Substitutions in a minibinder against a pRiA4b Orf3-like protein

The target is a plasmid pRiA4b Orf3-like domain-containing protein from Secundilactobacillus.

Target sequence: MAQGKVLQLKITLQDVNDQPVSREILVPDTVRYDQLHAIIQILFNWQNAHLHAFRPSNDTKVEYGIVMADDDFGLVETKPEGEFTALPDLKQGPVTYVYDFGDDWQHEIELTDTLSYDKVVAAGYQQLPVVINGSGAAPAEDSRTADEQVAGTQYDEQAINAQLMKLMSWWN

Starting binder sequence: MSRRAVEEFLRNPEAEGFEDLRRNLERNAEVAGITLEEALEKFKEFVEAAERGDIERLARFSARALEVFTGIYLRLLRLAQ

Backbone model:
């Protein structure tokens, strides 16, 4: 059951006003982009109400996300995110995750460590995915386009991990 | 509905206060393989269709283009307050 490696990822929200907003997670080394999207939505307390994409830094013409039809804007061809794991790109450099092309929430995803499952268990984590660290308040969804006061969501490791446990049934 | 900021952005996206919106449009233009100038022309088409209520023209934009353009438009309207 515990085979392969565990990835430690640091996810940093860019271009926020006062202070960095970041979350650190542990995921299986087989994590797919669709799974990573679901994890990030929980990390930032967002409702998956907008479009998103992953853009590897090692190839600025590659994008993973939901495949869309052609239109007048020009052809944007996106690889289906559920068919690709993130590790090959993360080994080459950071991957950008953009959520909501209007509010333009840009996240940098970095591979910061690769761990054995034994080390993860020794650290007290019995299931993946799990958040292990964080800082800064996540901005409210739609806060750049809506005229609402921005009351960020504070980092709460326990609450986030309770939500991440719900993803376990989806992965199995 | 105020058009001052929208018209200024279309004429001078380099102006102070537009940096975040210009970068948003630049990133999406790059992915689409078009220039910022071409993306601004498409944004102008979106604005004109939205303001005249041309639902048929609006429906021809992709979901991605609609999300980008609607977001930029709404953020520009807030600057005009």
């Amino acid at each position: 059951m515990a085979q392969g490696k565990v990835l430690q990822l640091k996810i940093t929200l860019q271009d926020v006003n006062d202070q960095p907003v970041s979350r650190e997670i542990l995921v299986p080394d087989t994590v797919r982009y669709d799974q990573l999207h679901a994890i990030i939505q929980i990390l930032f307390n967002w409702q998956n109400a907008h479009l998103h994409a992953f853009r590897p830094s090692n190839d600025t013409k590659v994008e993973y996300g939901i495949v869309m039809a052609d239109d007048d804007f020009g052809l944007v061809e996106t690889k289906p995110e559920g068919e690709f794991t993130a590790l090959p790109d993360l080994k080459q450099g950071p991957v950008t995750y953009v959520y909501d092309f209007g509010d333009d929430w840009q996240h940098e995803i970095e591979l910061t460590d690769t761990l054995s499952y034994d080390k993860v268990v020794a650290a007290g984590y019995q299931q993946l995915p799990v958040v292990i660290n964080g800082s800064g308040a996540a901005p409210a969804e739609d806060s750049r386009t809506a005229d609402e006061q921005v009351a960020g969501t504070q980092y709460d490791e326990q609450a986030i991990n309770a939500q991440l446990m719900k993803l376990m049934s989806w992965w199995n | 509905m105020s058009r001052r900021a929208v018209e200024e952005f279309l004429r001078n996206p380099e102006a102070e206060g537009f940096e975040d919106l210009r970068r948003n449009l630049e990133r999406n233009a790059e992915v689409a393989g078009i220039t910022l100038e071409e993306a601004l022309e498409k944004f102008k088409e979106f604005v004109e269709a939205a303001e005249r209520g041309d639902i048929e023209r609006l429906a021809r934009f992709s979901a991605r283009a609609l999300e980008v353009f609607t977001g930029i438009y709404l953020r520009l309207l807030r600057l005009a307050q």

All structures and binding changes here are computer predictions rather than measurements.

The first mutant carries Val68Ala, in the binder's fifth helix, where valine rests against the target's Phe101. Grafting it onto the starting design is predicted to improve its grip. Alanine still touches Phe101, although hydrogen bonds elsewhere, to the target's Arg55, Asp71 and Asp72, disappear. The smaller side chain may let the helix settle more comfortably against the ring. This becomes the best design so far.

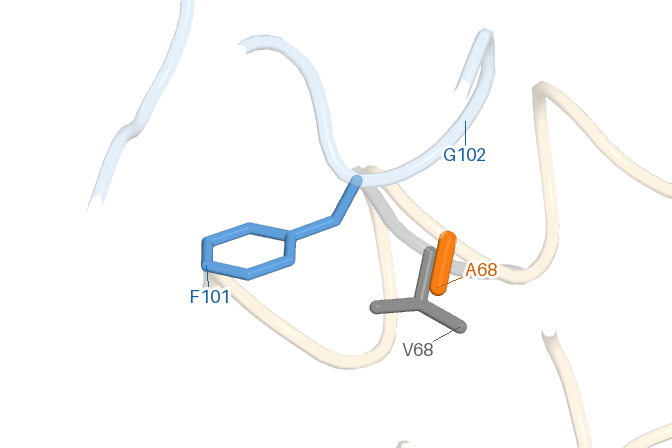
Val68Ala beside the target's Phe101 and Gly102, with the old side chain gray, the new one orange and target residues blue. These views use one predicted model apiece and draw its polar contacts as dashes; the discussion ignores those that don't recur across predictions.

Next, Asn24Asp is paired with Ala68Leu. Asn24, in the binder's second helix, hydrogen-bonds to the backbone of the target's Phe101 and Gly102 and lies against Asp104, while Ala68 touches Phe101. The variant shows far poorer predicted binding, with no reliable placement on the target. Aspartate cannot donate hydrogen bonds and brings negative charge near Asp104, and leucine may crowd Phe101. Either could be responsible, and neither is kept.

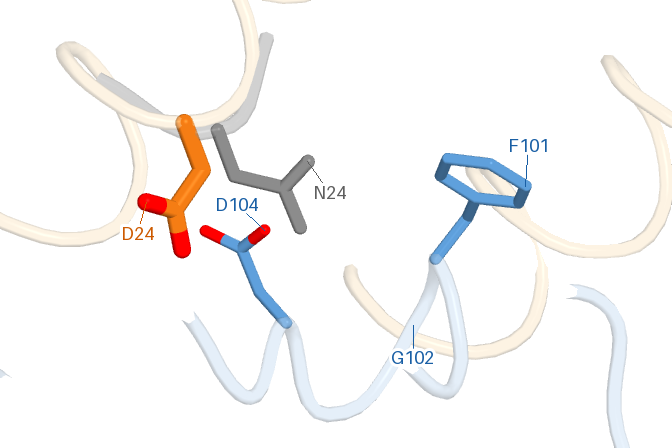
Asn24Asp laid onto the earlier design's pose, with the target's Phe101, Gly102 and Asp104.

Arg27Phe and Val31Ile both alter the second helix. Arg27 forms a salt bridge with the target's Asp104 and touches Gln106; Val31 lies against the target's Val76 and makes a backbone hydrogen bond with Leu75. If both are introduced, the computed verdict is severe impairment, and the binder's position becomes uncertain. Losing the salt bridge is a plausible cause, though the larger isoleucine may contribute.

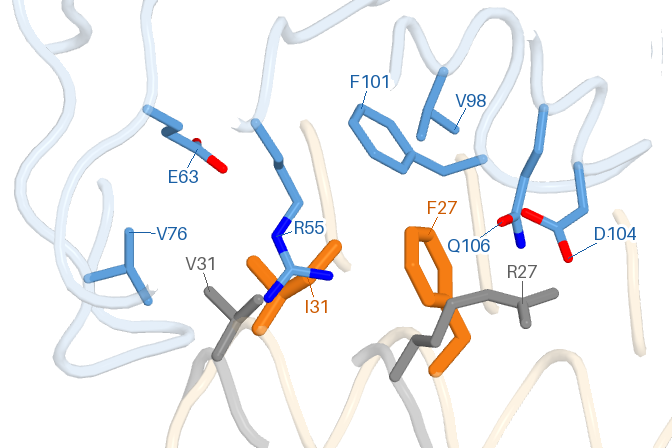
Arg27Phe and Val31Ile near the target's Arg55, Val76, Asp104 and Gln106.

Leu74Tyr replaces a fifth-helix leucine that sits against the target's Thr145. Adding it to the best design so far leaves the predicted grip about the same. Tyrosine only grazes Thr145, which suggests that this contact contributes little. Leucine stays.

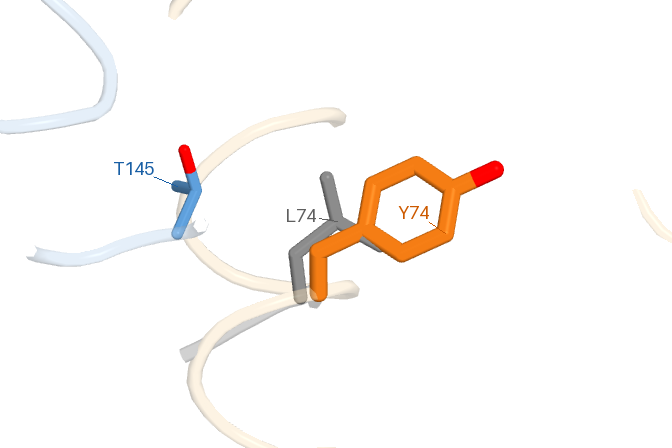
Leu74Tyr beside the target's Thr145.

Arg27Ser with Val31Thr puts small polar side chains in place of the arginine paired with the target's Asp104 and the valine touching its Val76. This variant shows poorer modelled binding and is dropped. Serine hydrogen-bonds to the target's Gln106, and threonine to its Arg55 while still touching Val76. These bonds apparently do not make up for what is lost, including the salt bridge and the backbone bond to the target's Leu75.

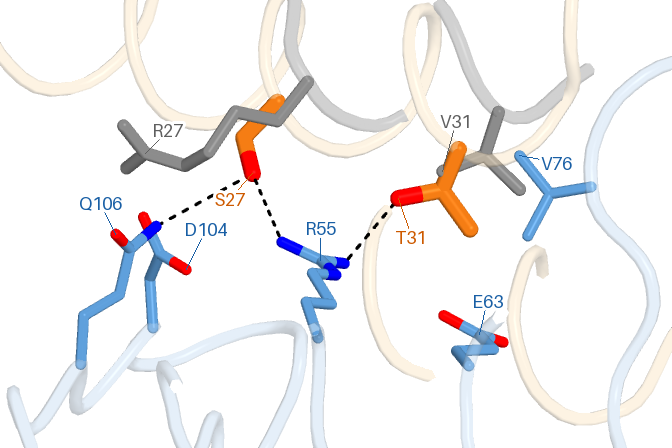
Arg27Ser and Val31Thr with the target's Arg55, Val76, Asp104 and Gln106.

Arg64Phe and Arg78Gln remove two arginines from the fifth helix. Arg64 pairs with the target's Glu63 and lies against Phe101. Arg78 touches the target's Thr145 and Ala146 and hydrogen-bonds to the backbone of Ser143, Arg144 and Ala146. With both introduced, the prediction is severe impairment, and no dependable complex emerges. Phenylalanine cannot form the salt bridge and glutamine has a shorter reach, but this mutant cannot separate the two effects.

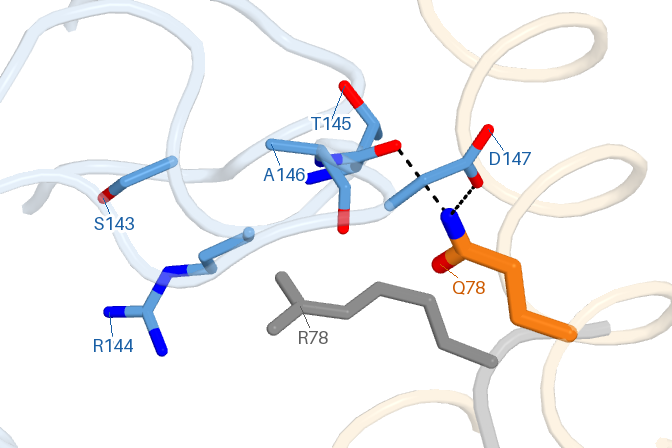
Arg78Gln beside the target loop from Ser143 to Asp147.

Ala63Leu enlarges a fifth-helix residue that touches the target's Met68 and bonds through its backbone to Asp70. Grafting it onto the best design so far leaves the computed grip essentially unchanged. Leucine makes the same contacts, so there seems to be room for extra bulk but no reward for it. Alanine is retained.

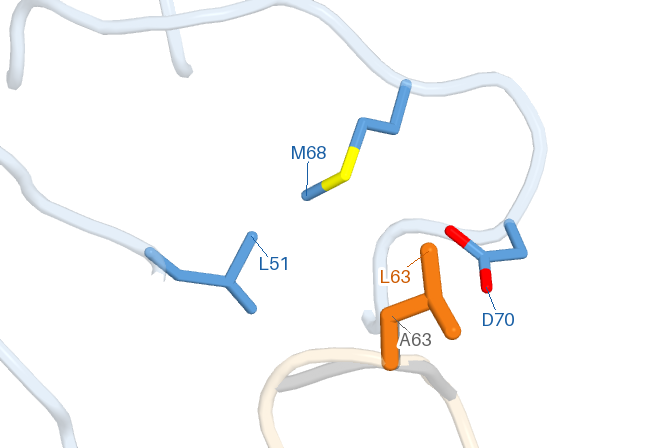
Ala63Leu with the target's Leu51, Met68 and Asp70.

Gln81Tyr changes the binder's last residue, which has no consistent contact with the target. The variant shows about the same predicted binding and is not adopted. Tyrosine finds no steady partner either. Contacts shift elsewhere, including a new salt bridge from the binder's Arg23 to the target's Asp15, without evident benefit.

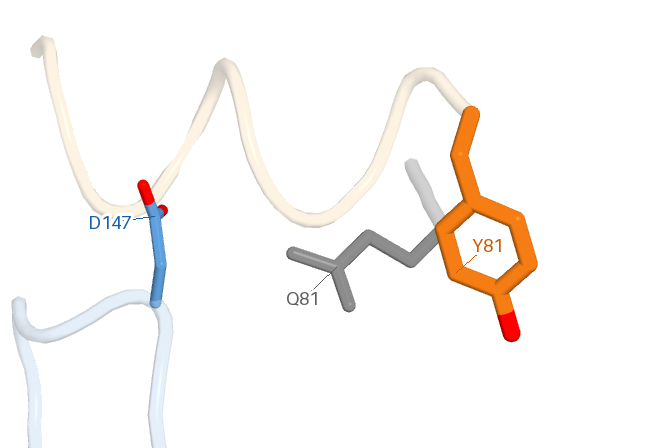
Gln81Tyr with the target's Asp147.

Arg64Tyr, on its own, replaces the binder arginine that pairs with the target's Glu63 and rests on Phe101. The computed verdict is severe impairment, with no trustworthy binding arrangement. An aromatic ring might seem a good neighbour for Phe101, but tyrosine lacks the positive charge and is less flexible. Either shortcoming could also apply to phenylalanine here.

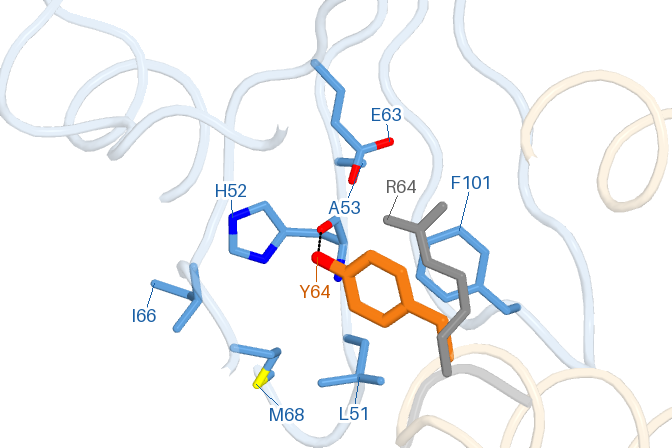
Arg64Tyr among the target's Leu51, Glu63, Met68 and Phe101.

Gly71Ser and Leu74Thr fall on neighbouring turns of the fifth helix. Gly71 just brushes the target's Gly102 and Thr145, and Leu74 touches Thr145. Together they are predicted to loosen the grip greatly, leaving the binder without a well-defined position. Serine may intrude where only glycine fits, or threonine, which is poorly suited to helices, may disturb the local structure. Neither is tested alone.

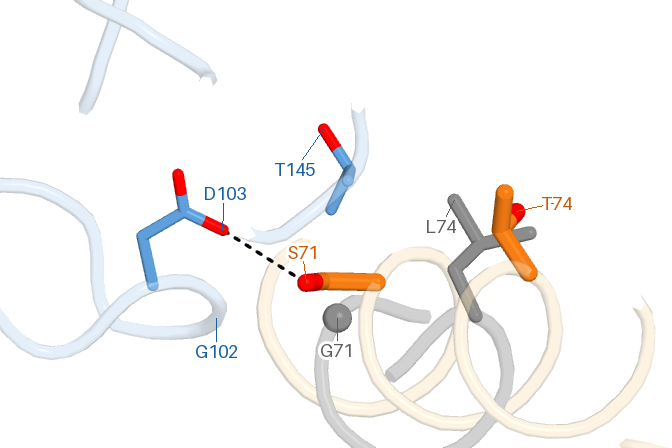
Gly71Ser and Leu74Thr near the target's Gly102, Asp103 and Thr145.

The next mutant combines Asn24Gln and Leu74Lys. Asn24 bonds to the backbone of the target's Phe101 and Gly102 and touches Asp104, while Leu74 meets Thr145. The variant shows better predicted binding and becomes the best design so far. Both new residues keep these contacts, so the gain has no obvious structural explanation. Glutamine preserves the hydrogen-bonding amide, and lysine's charge may suit this largely acidic surface, but the credit belongs to the pair.

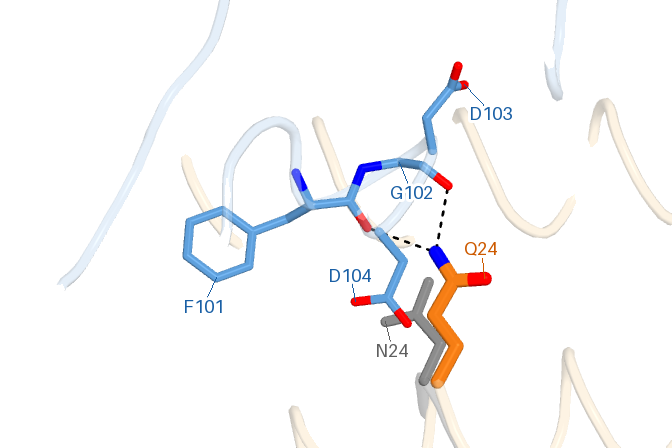
Asn24Gln with the target's Phe101, Gly102, Asp103 and Asp104.

Asn28Gln comes with Ile55Glu. Asn28, in the second helix, only skims the target's Phe101, and Ile55, in the fourth, makes no lasting target contact. When both are introduced, the computed verdict is improvement, and both join the best design so far. Neither new residue gains a contact, although the binder's Ser62 now touches the target's Asp70 and hydrogen-bonds to Asp72. The effect may be indirect, through a small change in how the helices sit.

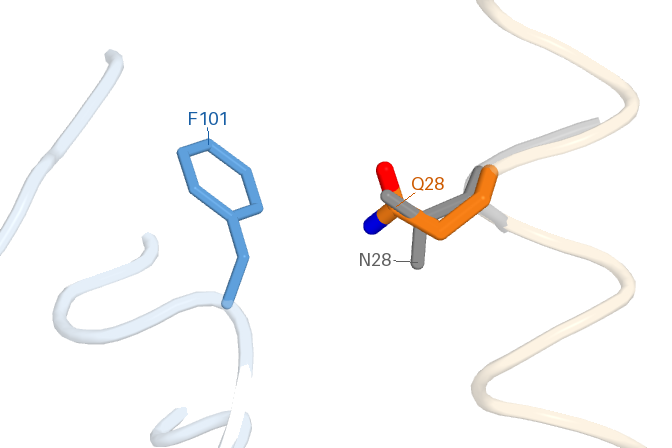
Asn28Gln beside the target's Phe101.

Ala68Glu and Arg75Trp return to the fifth helix. Ala68 touches the target's Phe101, while Arg75 hydrogen-bonds to the backbone of the target's Asp103 and lies along Arg144 and Thr145. Grafting them onto the best design so far greatly loosens the predicted grip. Tryptophan keeps the packing and removes a positive charge near Arg144, but loses the hydrogen bond. Glutamate still touches Phe101, placing a charge against a nonpolar ring. Either change could account for the loss.

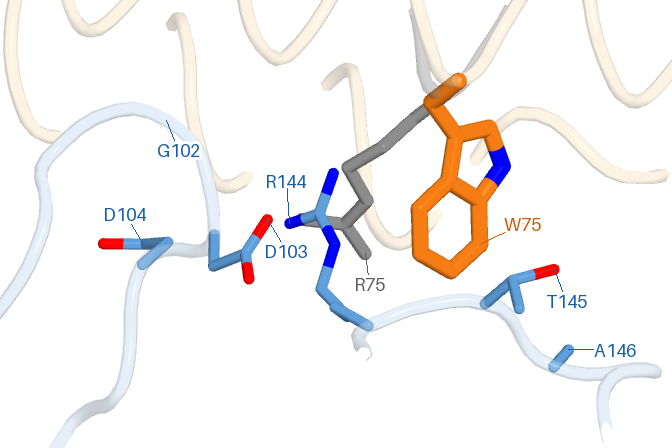
Arg75Trp with the target's Asp103, Arg144 and Thr145.

Arg64Met offers a flexible, uncharged replacement for the arginine that contacts the target's Glu63 and Phe101. The variant shows far poorer computed binding. Methionine still lies against Phe101, but the salt bridge is gone. Since flexibility and packing are not enough, the missing charge is the likeliest explanation common to methionine, tyrosine and phenylalanine at this position.

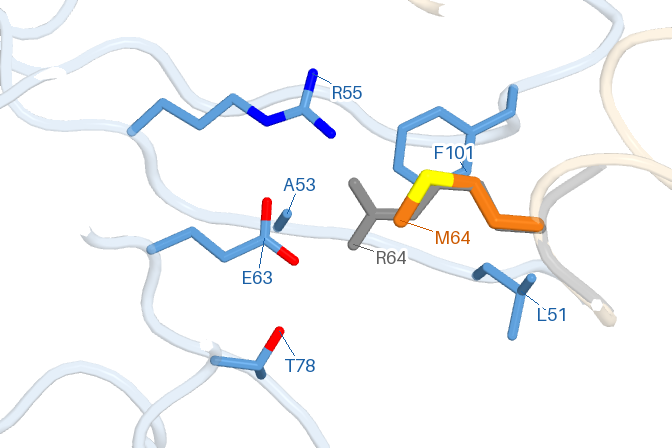
Arg64Met among the target's Leu51, Arg55, Glu63 and Phe101.

Arg23Tyr and Arg27Glu remove positive charge from the second helix. Arg23 has only marginal contact with the target's Asp15, whereas Arg27 pairs with Asp104 and touches Gln106. If both are introduced, the predicted result is impairment. Tyrosine has no steady contact. Glutamate forms a salt bridge with the target's Arg55 and a hydrogen bond to Gln106, but it also sits close to the like-charged Asp104, which may offset those gains.

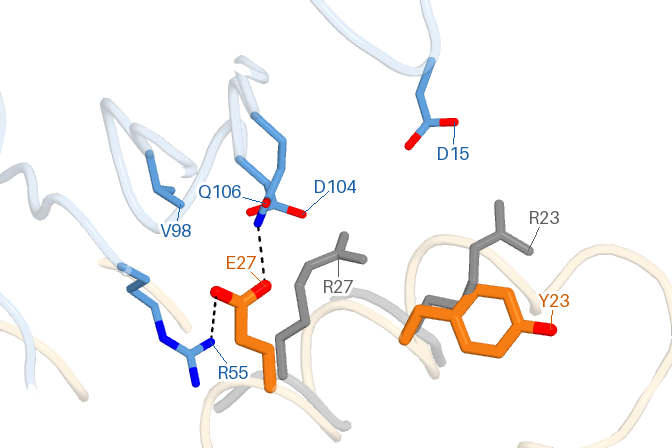
Arg23Tyr and Arg27Glu with the target's Asp15, Arg55, Asp104 and Gln106.

Arg27Ile is paired with Arg78Trp. Arg27 contacts the target's Asp104 and Gln106, and Arg78 touches the target's Thr145 and bonds to the backbone of Ala146. Adding them to the best design so far is predicted to loosen its grip sharply. Isoleucine only grazes the target's Arg55 and Gln106, and tryptophan keeps the Thr145 contact without the hydrogen bond. Polar interactions vanish at both sites, and both losses may matter.

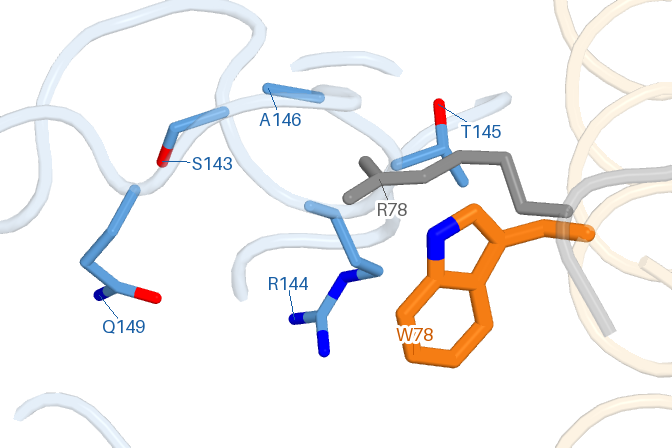
Arg78Trp with the target's Arg144, Thr145 and Ala146.

Ala63Lys lengthens a binder residue that now only brushes the target's Leu51, Met68 and Asp70. The variant shows essentially unchanged predicted binding and is not kept. Lysine touches Met68 and makes a backbone hydrogen bond to Asp70, but forms no salt bridge. As with leucine, the position appears tolerant, and added positive charge is not automatically useful.

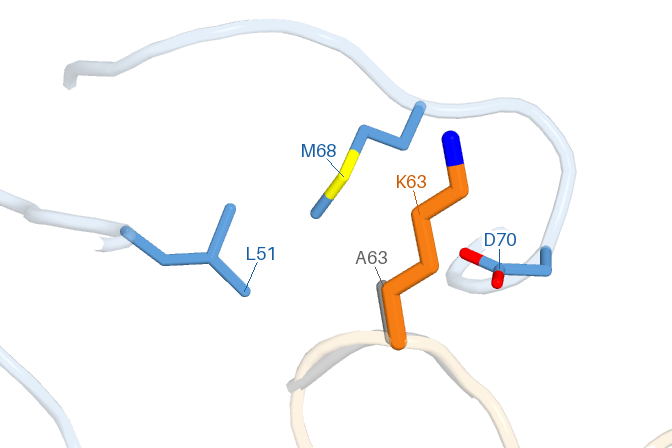
Ala63Lys with the target's Leu51, Met68 and Asp70.

Glu67Leu and Ala68Met change adjacent fifth-helix residues. Glu67 hydrogen-bonds to the target's His50 and to the backbone of Leu51 and Phe101, nestling among these residues and the like-charged Asp100. Ala68 touches Phe101. With both introduced, the computed verdict is severe impairment. Leucine still touches Leu51 and Phe101 but loses the hydrogen bonds, and methionine makes little contact with Phe101. Those bonds may be worth more than relief from Asp100, though methionine's bulk could also be at fault.

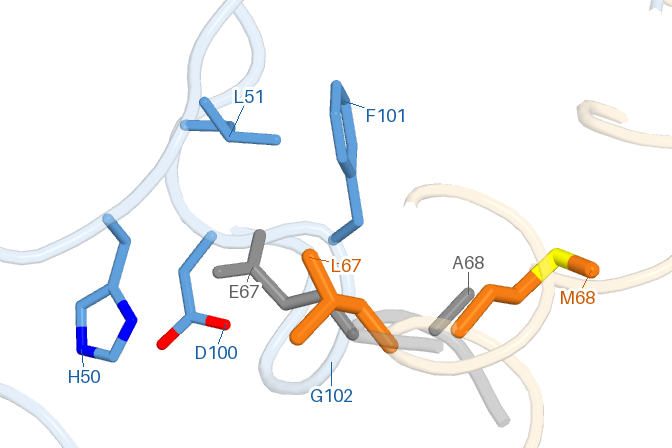
Glu67Leu and Ala68Met with the target's His50, Leu51, Asp100 and Phe101.

The best design overall carries Asn24Gln, Asn28Gln, Ile55Glu, Val68Ala and Leu74Lys. It is predicted to bind far better than the starting design, with a confidently modelled interface.

Final binder sequence: MSRRAVEEFLRNPEAEGFEDLRRQLERQAEVAGITLEEALEKFKEFVEAAERGDEERLARFSARALEAFTGIYKRLLRLAQ

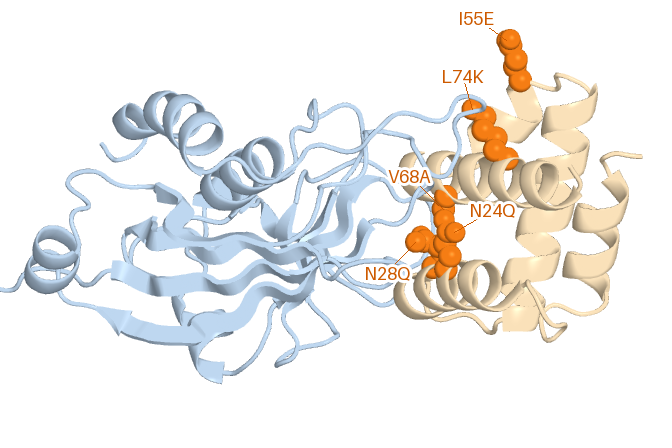
The final complex, with the target pale blue, the binder pale orange and side chains that differ from the start as orange spheres.

The predictions favor a binder that surrounds the target's Phe101 loop with well-matched polar groups. The clearest preference is arginine at binder position 64, paired with the target's Glu63. Alanine at 68 is favored over valine against Phe101, and every mutant with a larger residue there fares worse, although the others all carry a second substitution.

Evidence from paired substitutions also favors the binder's Arg27 facing the target's Asp104, Glu67 bonding to the target's His50 and nearby backbone, an amide at 24, and Arg75 and Arg78 reaching backbone groups beside the target's Thr145. The binder's Val31 packs against the target's Val76, its Ser62 meets the target's Asp70 and Asp72, and glycine remains the cautious choice at 71. Binder positions 63 and 81 appear tolerant, and 74 accepts leucine, tyrosine or lysine. The predictions argue against crowding Phe101, placing acidic side chains beside Asp104, and trading salt bridges or hydrogen bonds for hydrophobic bulk.